Scientist: The target is a GFA family protein from Parvibaculum sp.: MTVPFSGGCQCGAVRYEVSAEPLAVFLCHCRACQYESAGGPSVVVMVPEPAFKMTGTPKGHTVIADSGTPTTRCFCGECGTPLFGKPSGDFPFVMLRAGSMDDASWLKPHSTIWVSSAQPWAAISDDIPRFEGNPVM

The starting antibody Fv, numbered sequentially along each chain, is: VH: QVQLQQSGPELVRPGASVKISCKASGYTDYFEGLNWVKQRPGQGLEWIGWIIALDDVTKYNEKFKGKATLTVDKSSSTAFMQLSSLTSEDSAVYFCATRQTSSGEYWGQGTTVTVSS VL: DIVMTQAAFSNPVTLGTSASISCRSSKSLKQYFNVVPLYWYLQRPGQSPQLLIYRASNLESGVPDRFSGSGSGTDFALRISRVEAEDVGVYYCGQYEDGTLTFGTGTKLELK

All structures and binding effects here are computed, and none has been tested experimentally.

The first step changes light-chain Y to F at position 96 and G to A at position 99. Y96 rests against target S88 and G89, while G99 grazes P70. What happens?

Colleague: Predicted binding is about the same. Both new residues reach target P70, and A99 adds I64 and a backbone hydrogen bond to G68. Losses at S88, G89 and D90 may offset that, and neither mutation is kept.

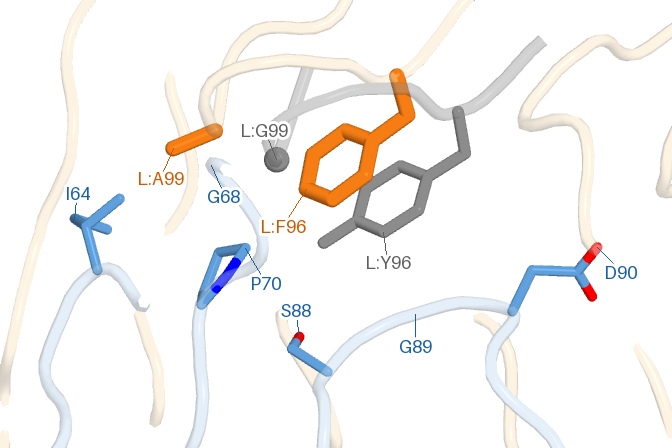
Light-chain Y to F at position 96 and G to A at position 99, with old side chains gray, new ones orange, and target residues including P70 and S88 blue. Only one of the repeated predictions is pictured each time, with dashes for its possible hydrogen bonds; the text follows the consensus of the predictions, so the two can differ.

Scientist: What about heavy-chain D to M at position 55, with light-chain Y to L at position 32 and Y to E at position 96? D55 hydrogen-bonds to target T62, Y32 brushes F91 and M137, and Y96 meets S88 and G89.

Colleague: The calculation strongly disfavors this and finds no reliable binding arrangement. Methionine cannot reproduce aspartate's hydrogen bonds, but any of the three could be responsible.

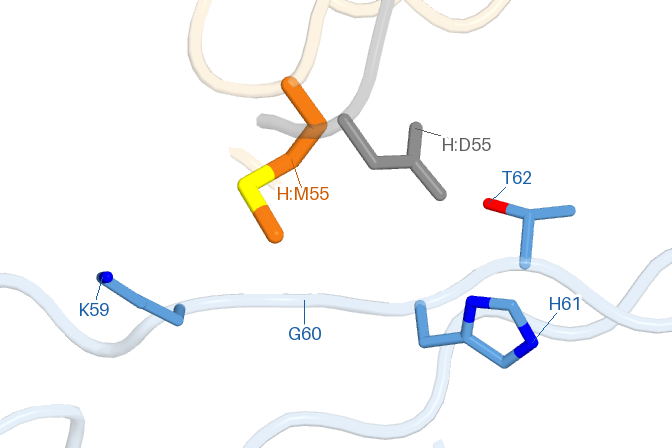
Heavy-chain D to M at position 55, overlaid on the earlier pose near target G60, H61 and T62.

Scientist: And light-chain Y to P at position 96 alone, against target S88 and G89?

Colleague: That is a poorer predicted binder. Proline only skims target D90, probably lacking the reach of the aromatic ring.

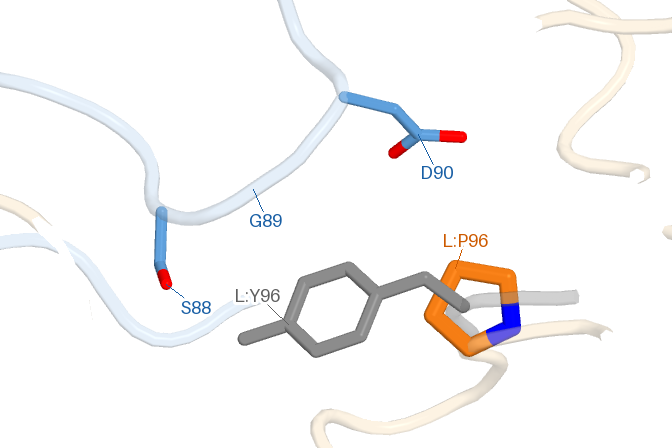
Light-chain Y to P at position 96, near target S88, G89 and D90.

Scientist: Next comes light-chain P to L at position 37, where proline makes no lasting target contact.

Colleague: The calculation favors it, making it the best design so far. Leucine settles against target G89, D90 and F91, so its longer nonpolar side chain seems to fill unused space along that loop.

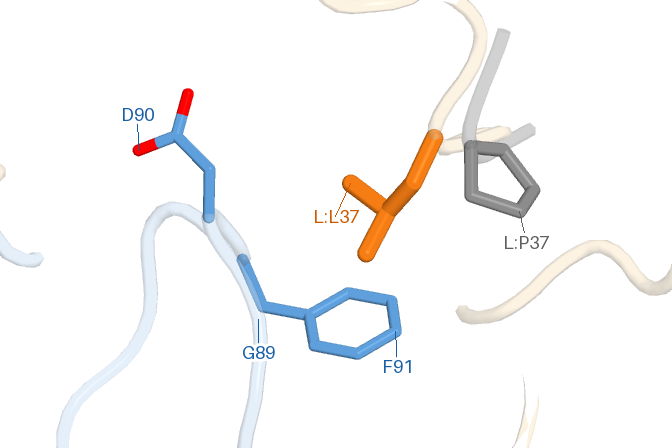
Light-chain P to L at position 37, beside target G89, D90 and F91.

Scientist: Onto that go heavy-chain E to D at position 32 and T to R at position 101, plus light-chain Y to H at position 96. The old residues form a salt bridge with target K86 and hydrogen bonds with E49 and S88, respectively.

Colleague: This is a poorer predicted binder. D32 and H96 lose steady contact, and R101 hardly reaches target E49 despite its opposite charge. The shorter aspartate may fall short of K86, though the effects cannot be separated.

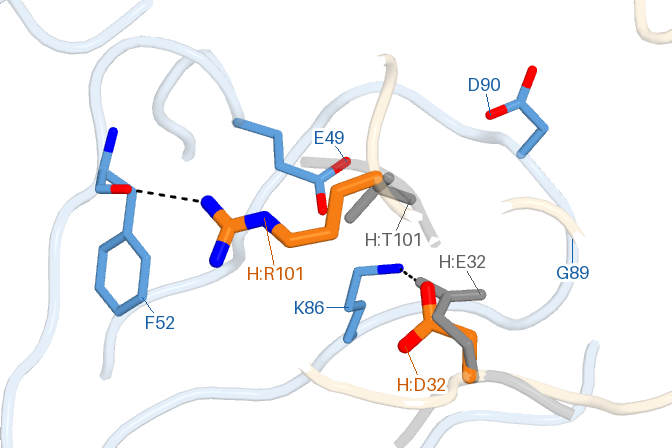
Heavy-chain T to R at position 101 and E to D at position 32, near target E49 and K86.

Scientist: Consider heavy-chain F to W at position 31 and D to E at position 55, with light-chain R to L at position 55. F31 touches target T72, F84 and K86, D55 bonds to T62, and R55 pairs with D90.

Colleague: These are disfavored by the calculation, and the binder sits differently. W31 still finds target contacts, but E55 loses the T62 hydrogen bonds and L55 gives up the salt bridge, touching P48 instead. Those polar anchors may help set the orientation.

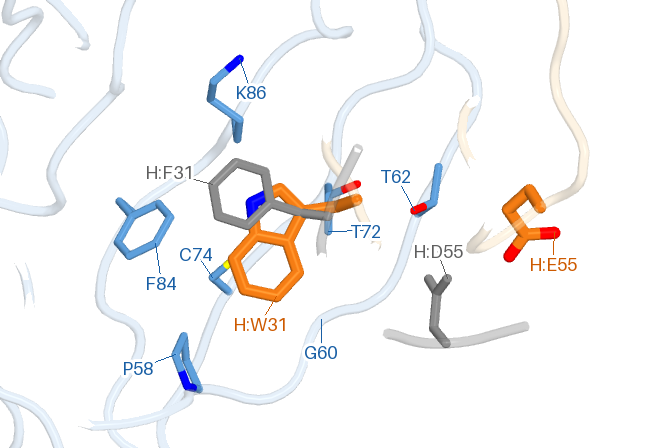
Heavy-chain F to W at position 31 and D to E at position 55, near target T62, T72 and K86.

Scientist: Now take heavy-chain S to T at position 103 and light-chain Y to F at position 96. S103 has no stable target contact, while Y96 lies on S88 and G89, hydrogen-bonding to S88.

Colleague: The result is a better predicted binder and the best design so far. F96 keeps the packing without the hydrogen bond, suggesting the hydroxyl is dispensable. T103 makes no steady contact, so the interface doesn't explain the gain.

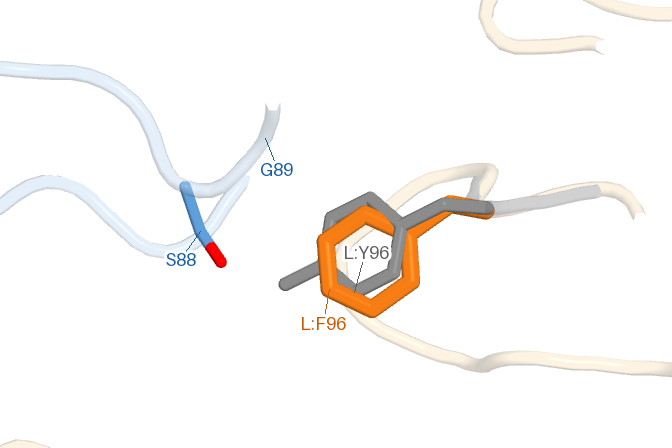
Light-chain Y to F at position 96, beside target S88 and G89.

Scientist: What follows from light-chain Q to S at position 31 and V to I at position 35? Q31 makes no regular contact, and V35 sits on target F91 and P92.

Colleague: A much poorer predicted binder. I35 adds target F93 and S31 grazes F91, but other light-chain contacts with M137, S88 and G68 disappear. Either mutation could be shifting the loops.

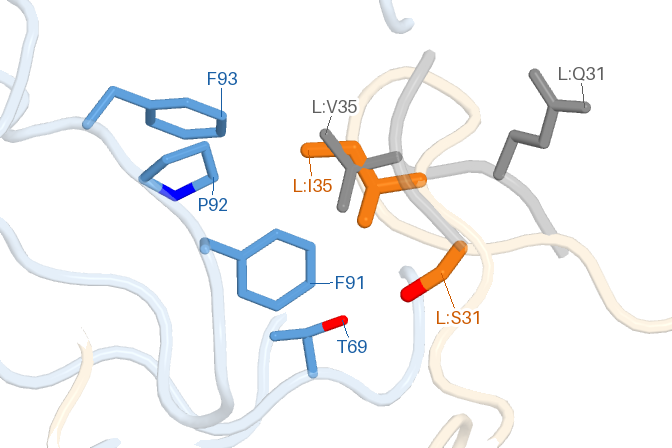
Light-chain V to I at position 35 and Q to S at position 31, near target F91, P92 and F93.

Scientist: Another step combines heavy-chain R to N at position 99 with light-chain V to Y at position 35. R99 forms a salt bridge with target D90, and V35 contacts F91 and P92.

Colleague: The pair is heavily disfavored by the calculation. Neutral N99 only brushes target G89, and Y35 retains just P92. Lost charge pairing and an oversized ring are both plausible causes.

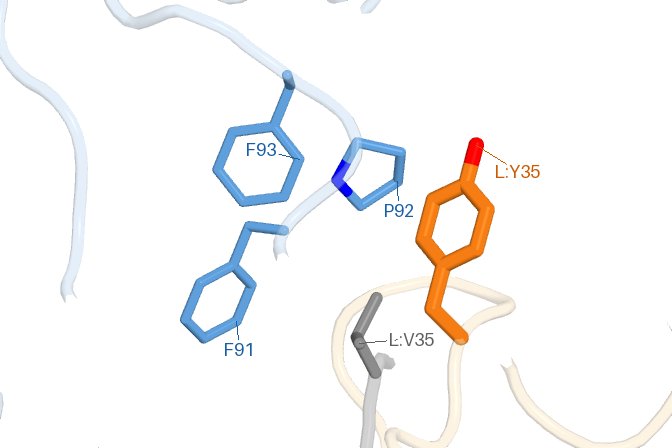
Light-chain V to Y at position 35, near target F91, P92 and F93.

Scientist: How about light-chain N to I at position 34 and V to L at position 35? N34 hydrogen-bonds to the backbone of target M137, and V35 again rests on F91 and P92.

Colleague: It is a far poorer predicted binder. I34 touches target M137 without the hydrogen bond, and L35 trades P92 for F93. Space at 35 may be tight, although every larger residue there comes with another mutation.

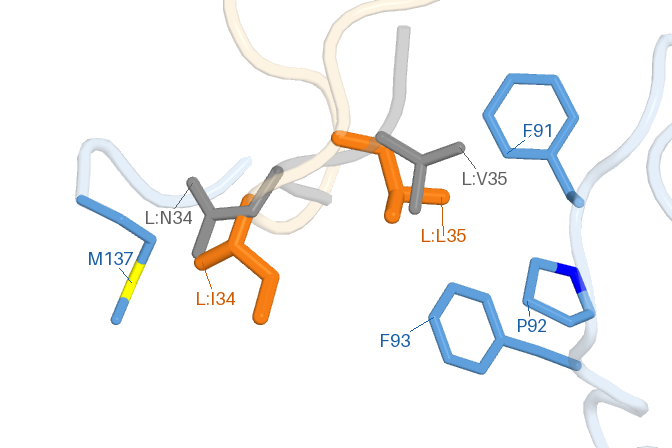
Light-chain V to L at position 35 and N to I at position 34, near target F91, P92 and M137.

Scientist: Heavy-chain G33 has no persistent target contact. What does G to P at position 33 do?

Colleague: The calculation disfavors it. Proline gains target S88, but contacts elsewhere with E49, F93 and G68 vanish. Its rigid backbone may distort the loop.

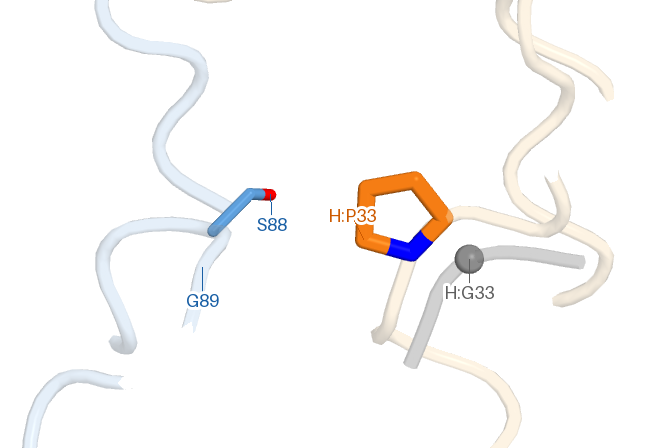
Heavy-chain G to P at position 33, near target S88 and G89.

Scientist: And heavy-chain T to S at position 101, which lies against target E49?

Colleague: Predicted binding is essentially unchanged, so it isn't kept. Serine stays against target E49 and hydrogen-bonds to it, suggesting either small hydroxyl side chain serves.

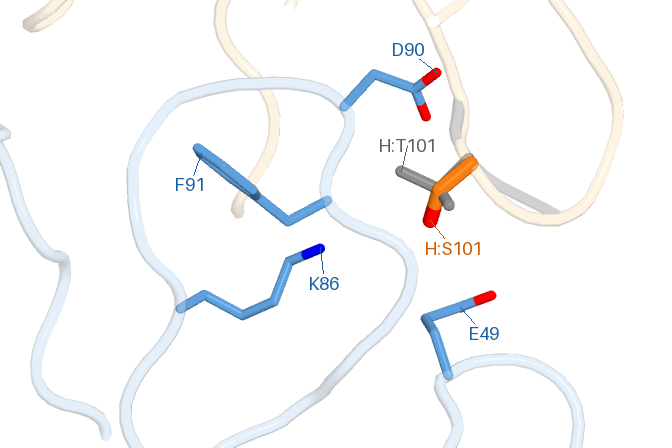
Heavy-chain T to S at position 101, with target E49 and K86.

Scientist: What about heavy-chain Y to D at position 30, where tyrosine now has no steady target contact?

Colleague: It makes a poorer predicted binder. Aspartate has no steady contact either, while heavy-chain L54 and D55 lose target K59 and G60. The effect seems indirect, perhaps through loop shape.

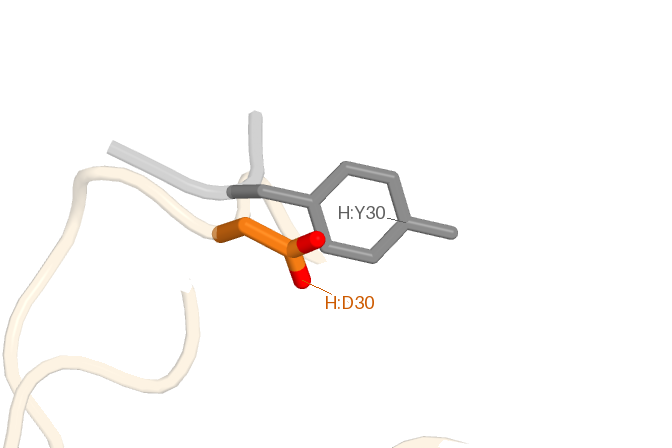
Heavy-chain Y to D at position 30, with no target residue close enough to draw.

Scientist: Next are heavy-chain F to S at position 31 and D to E at position 55. F31 leans on target F84 and K86, while D55 touches G60 and H61 and bonds to T62.

Colleague: The calculation disfavors them by a wide margin. S31 scarcely meets target K86, and E55 keeps G60 and H61 but again loses the T62 hydrogen bonds. Glutamate may be too long, though serine could share the blame.

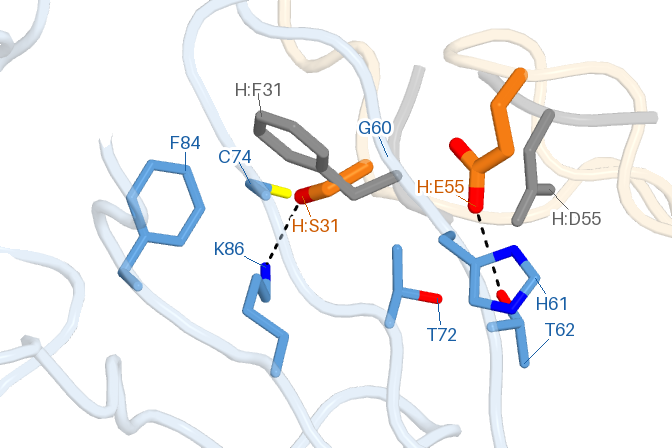
Heavy-chain D to E at position 55 and F to S at position 31, near target T62, F84 and K86.

Scientist: Then heavy-chain F to T at position 31 and T to S at position 101, with light-chain A to V at position 56? F31 contacts target F84 and K86, T101 contacts E49, and A56 has no steady partner.

Colleague: This is a better predicted binder, and becomes the best design so far. T31 hydrogen-bonds to target K86, and heavy-chain D29 gains a salt bridge to that lysine. S101 bonds to E49, while V56 makes no steady contact. Since S101 alone changes little, the polar network around K86 is a plausible explanation, but T31 is never tried alone.

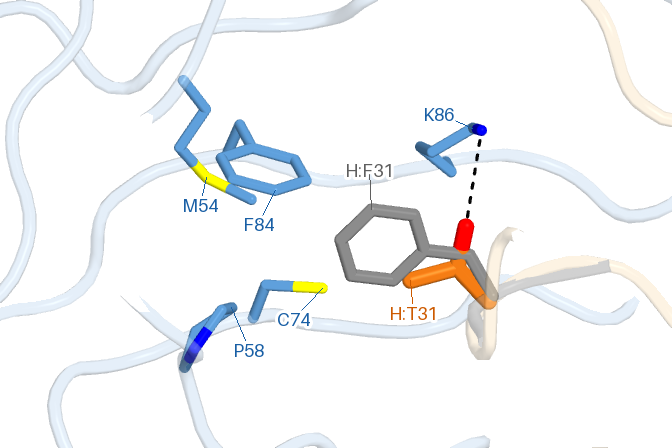
Heavy-chain F to T at position 31, near target F84 and K86.

Scientist: What of heavy-chain L to V at position 54 and light-chain G to A at position 99? L54 covers target K59 and G60, and G99 skims P70 and S88.

Colleague: The combination is disfavored by the calculation. The shorter V54 loses target K59. A99 meets P70, but neighboring light-chain D98 loses G68 and T69. Either loss could matter.

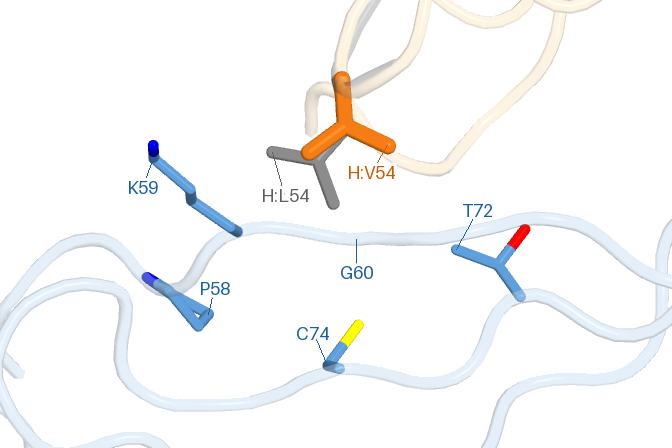
Heavy-chain L to V at position 54, near target K59 and G60.

Scientist: Which design is best overall?

Colleague: The one carrying heavy-chain T31, S101 and T103 with light-chain L37, V56 and F96. It is a far better predicted binder than the start, with a confidently modeled interface: VH: QVQLQQSGPELVRPGASVKISCKASGYTDYTEGLNWVKQRPGQGLEWIGWIIALDDVTKYNEKFKGKATLTVDKSSSTAFMQLSSLTSEDSAVYFCATRQSSTGEYWGQGTTVTVSS VL: DIVMTQAAFSNPVTLGTSASISCRSSKSLKQYFNVVLLYWYLQRPGQSPQLLIYRVSNLESGVPDRFSGSGSGTDFALRISRVEAEDVGVYYCGQFEDGTLTFGTGTKLELK

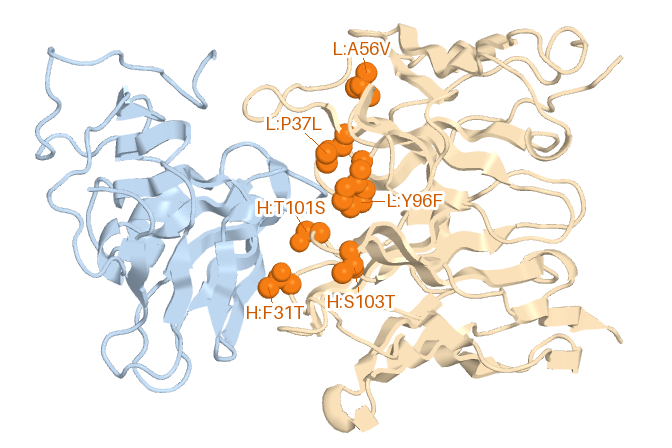
The final complex, with the target pale blue, the binder pale orange and side chains that differ from the start as orange spheres.

Scientist: So what does this target want from a binder?

Colleague: The predictions favor close packing along target S88 to F93, using light-chain V35, L37 and F96, with L37 the only gain traced to one mutation. Light-chain Y32 and F33 add aromatic contacts around F93, and N34 bonds to M137.

They also favor matched polar partners: heavy-chain R99 and light-chain R55 for target D90, heavy-chain D29, T31 and E32 for K86, heavy-chain D55 for T62, and a small hydroxyl at heavy-chain 101 for E49.

They disfavor proline at heavy-chain 33 or light-chain 96, and aspartate at heavy-chain 30. Less certainly, since these mutations come in combinations, they argue against enlarging light-chain V35, shortening heavy-chain L54, or replacing heavy-chain D55 or either arginine at target D90.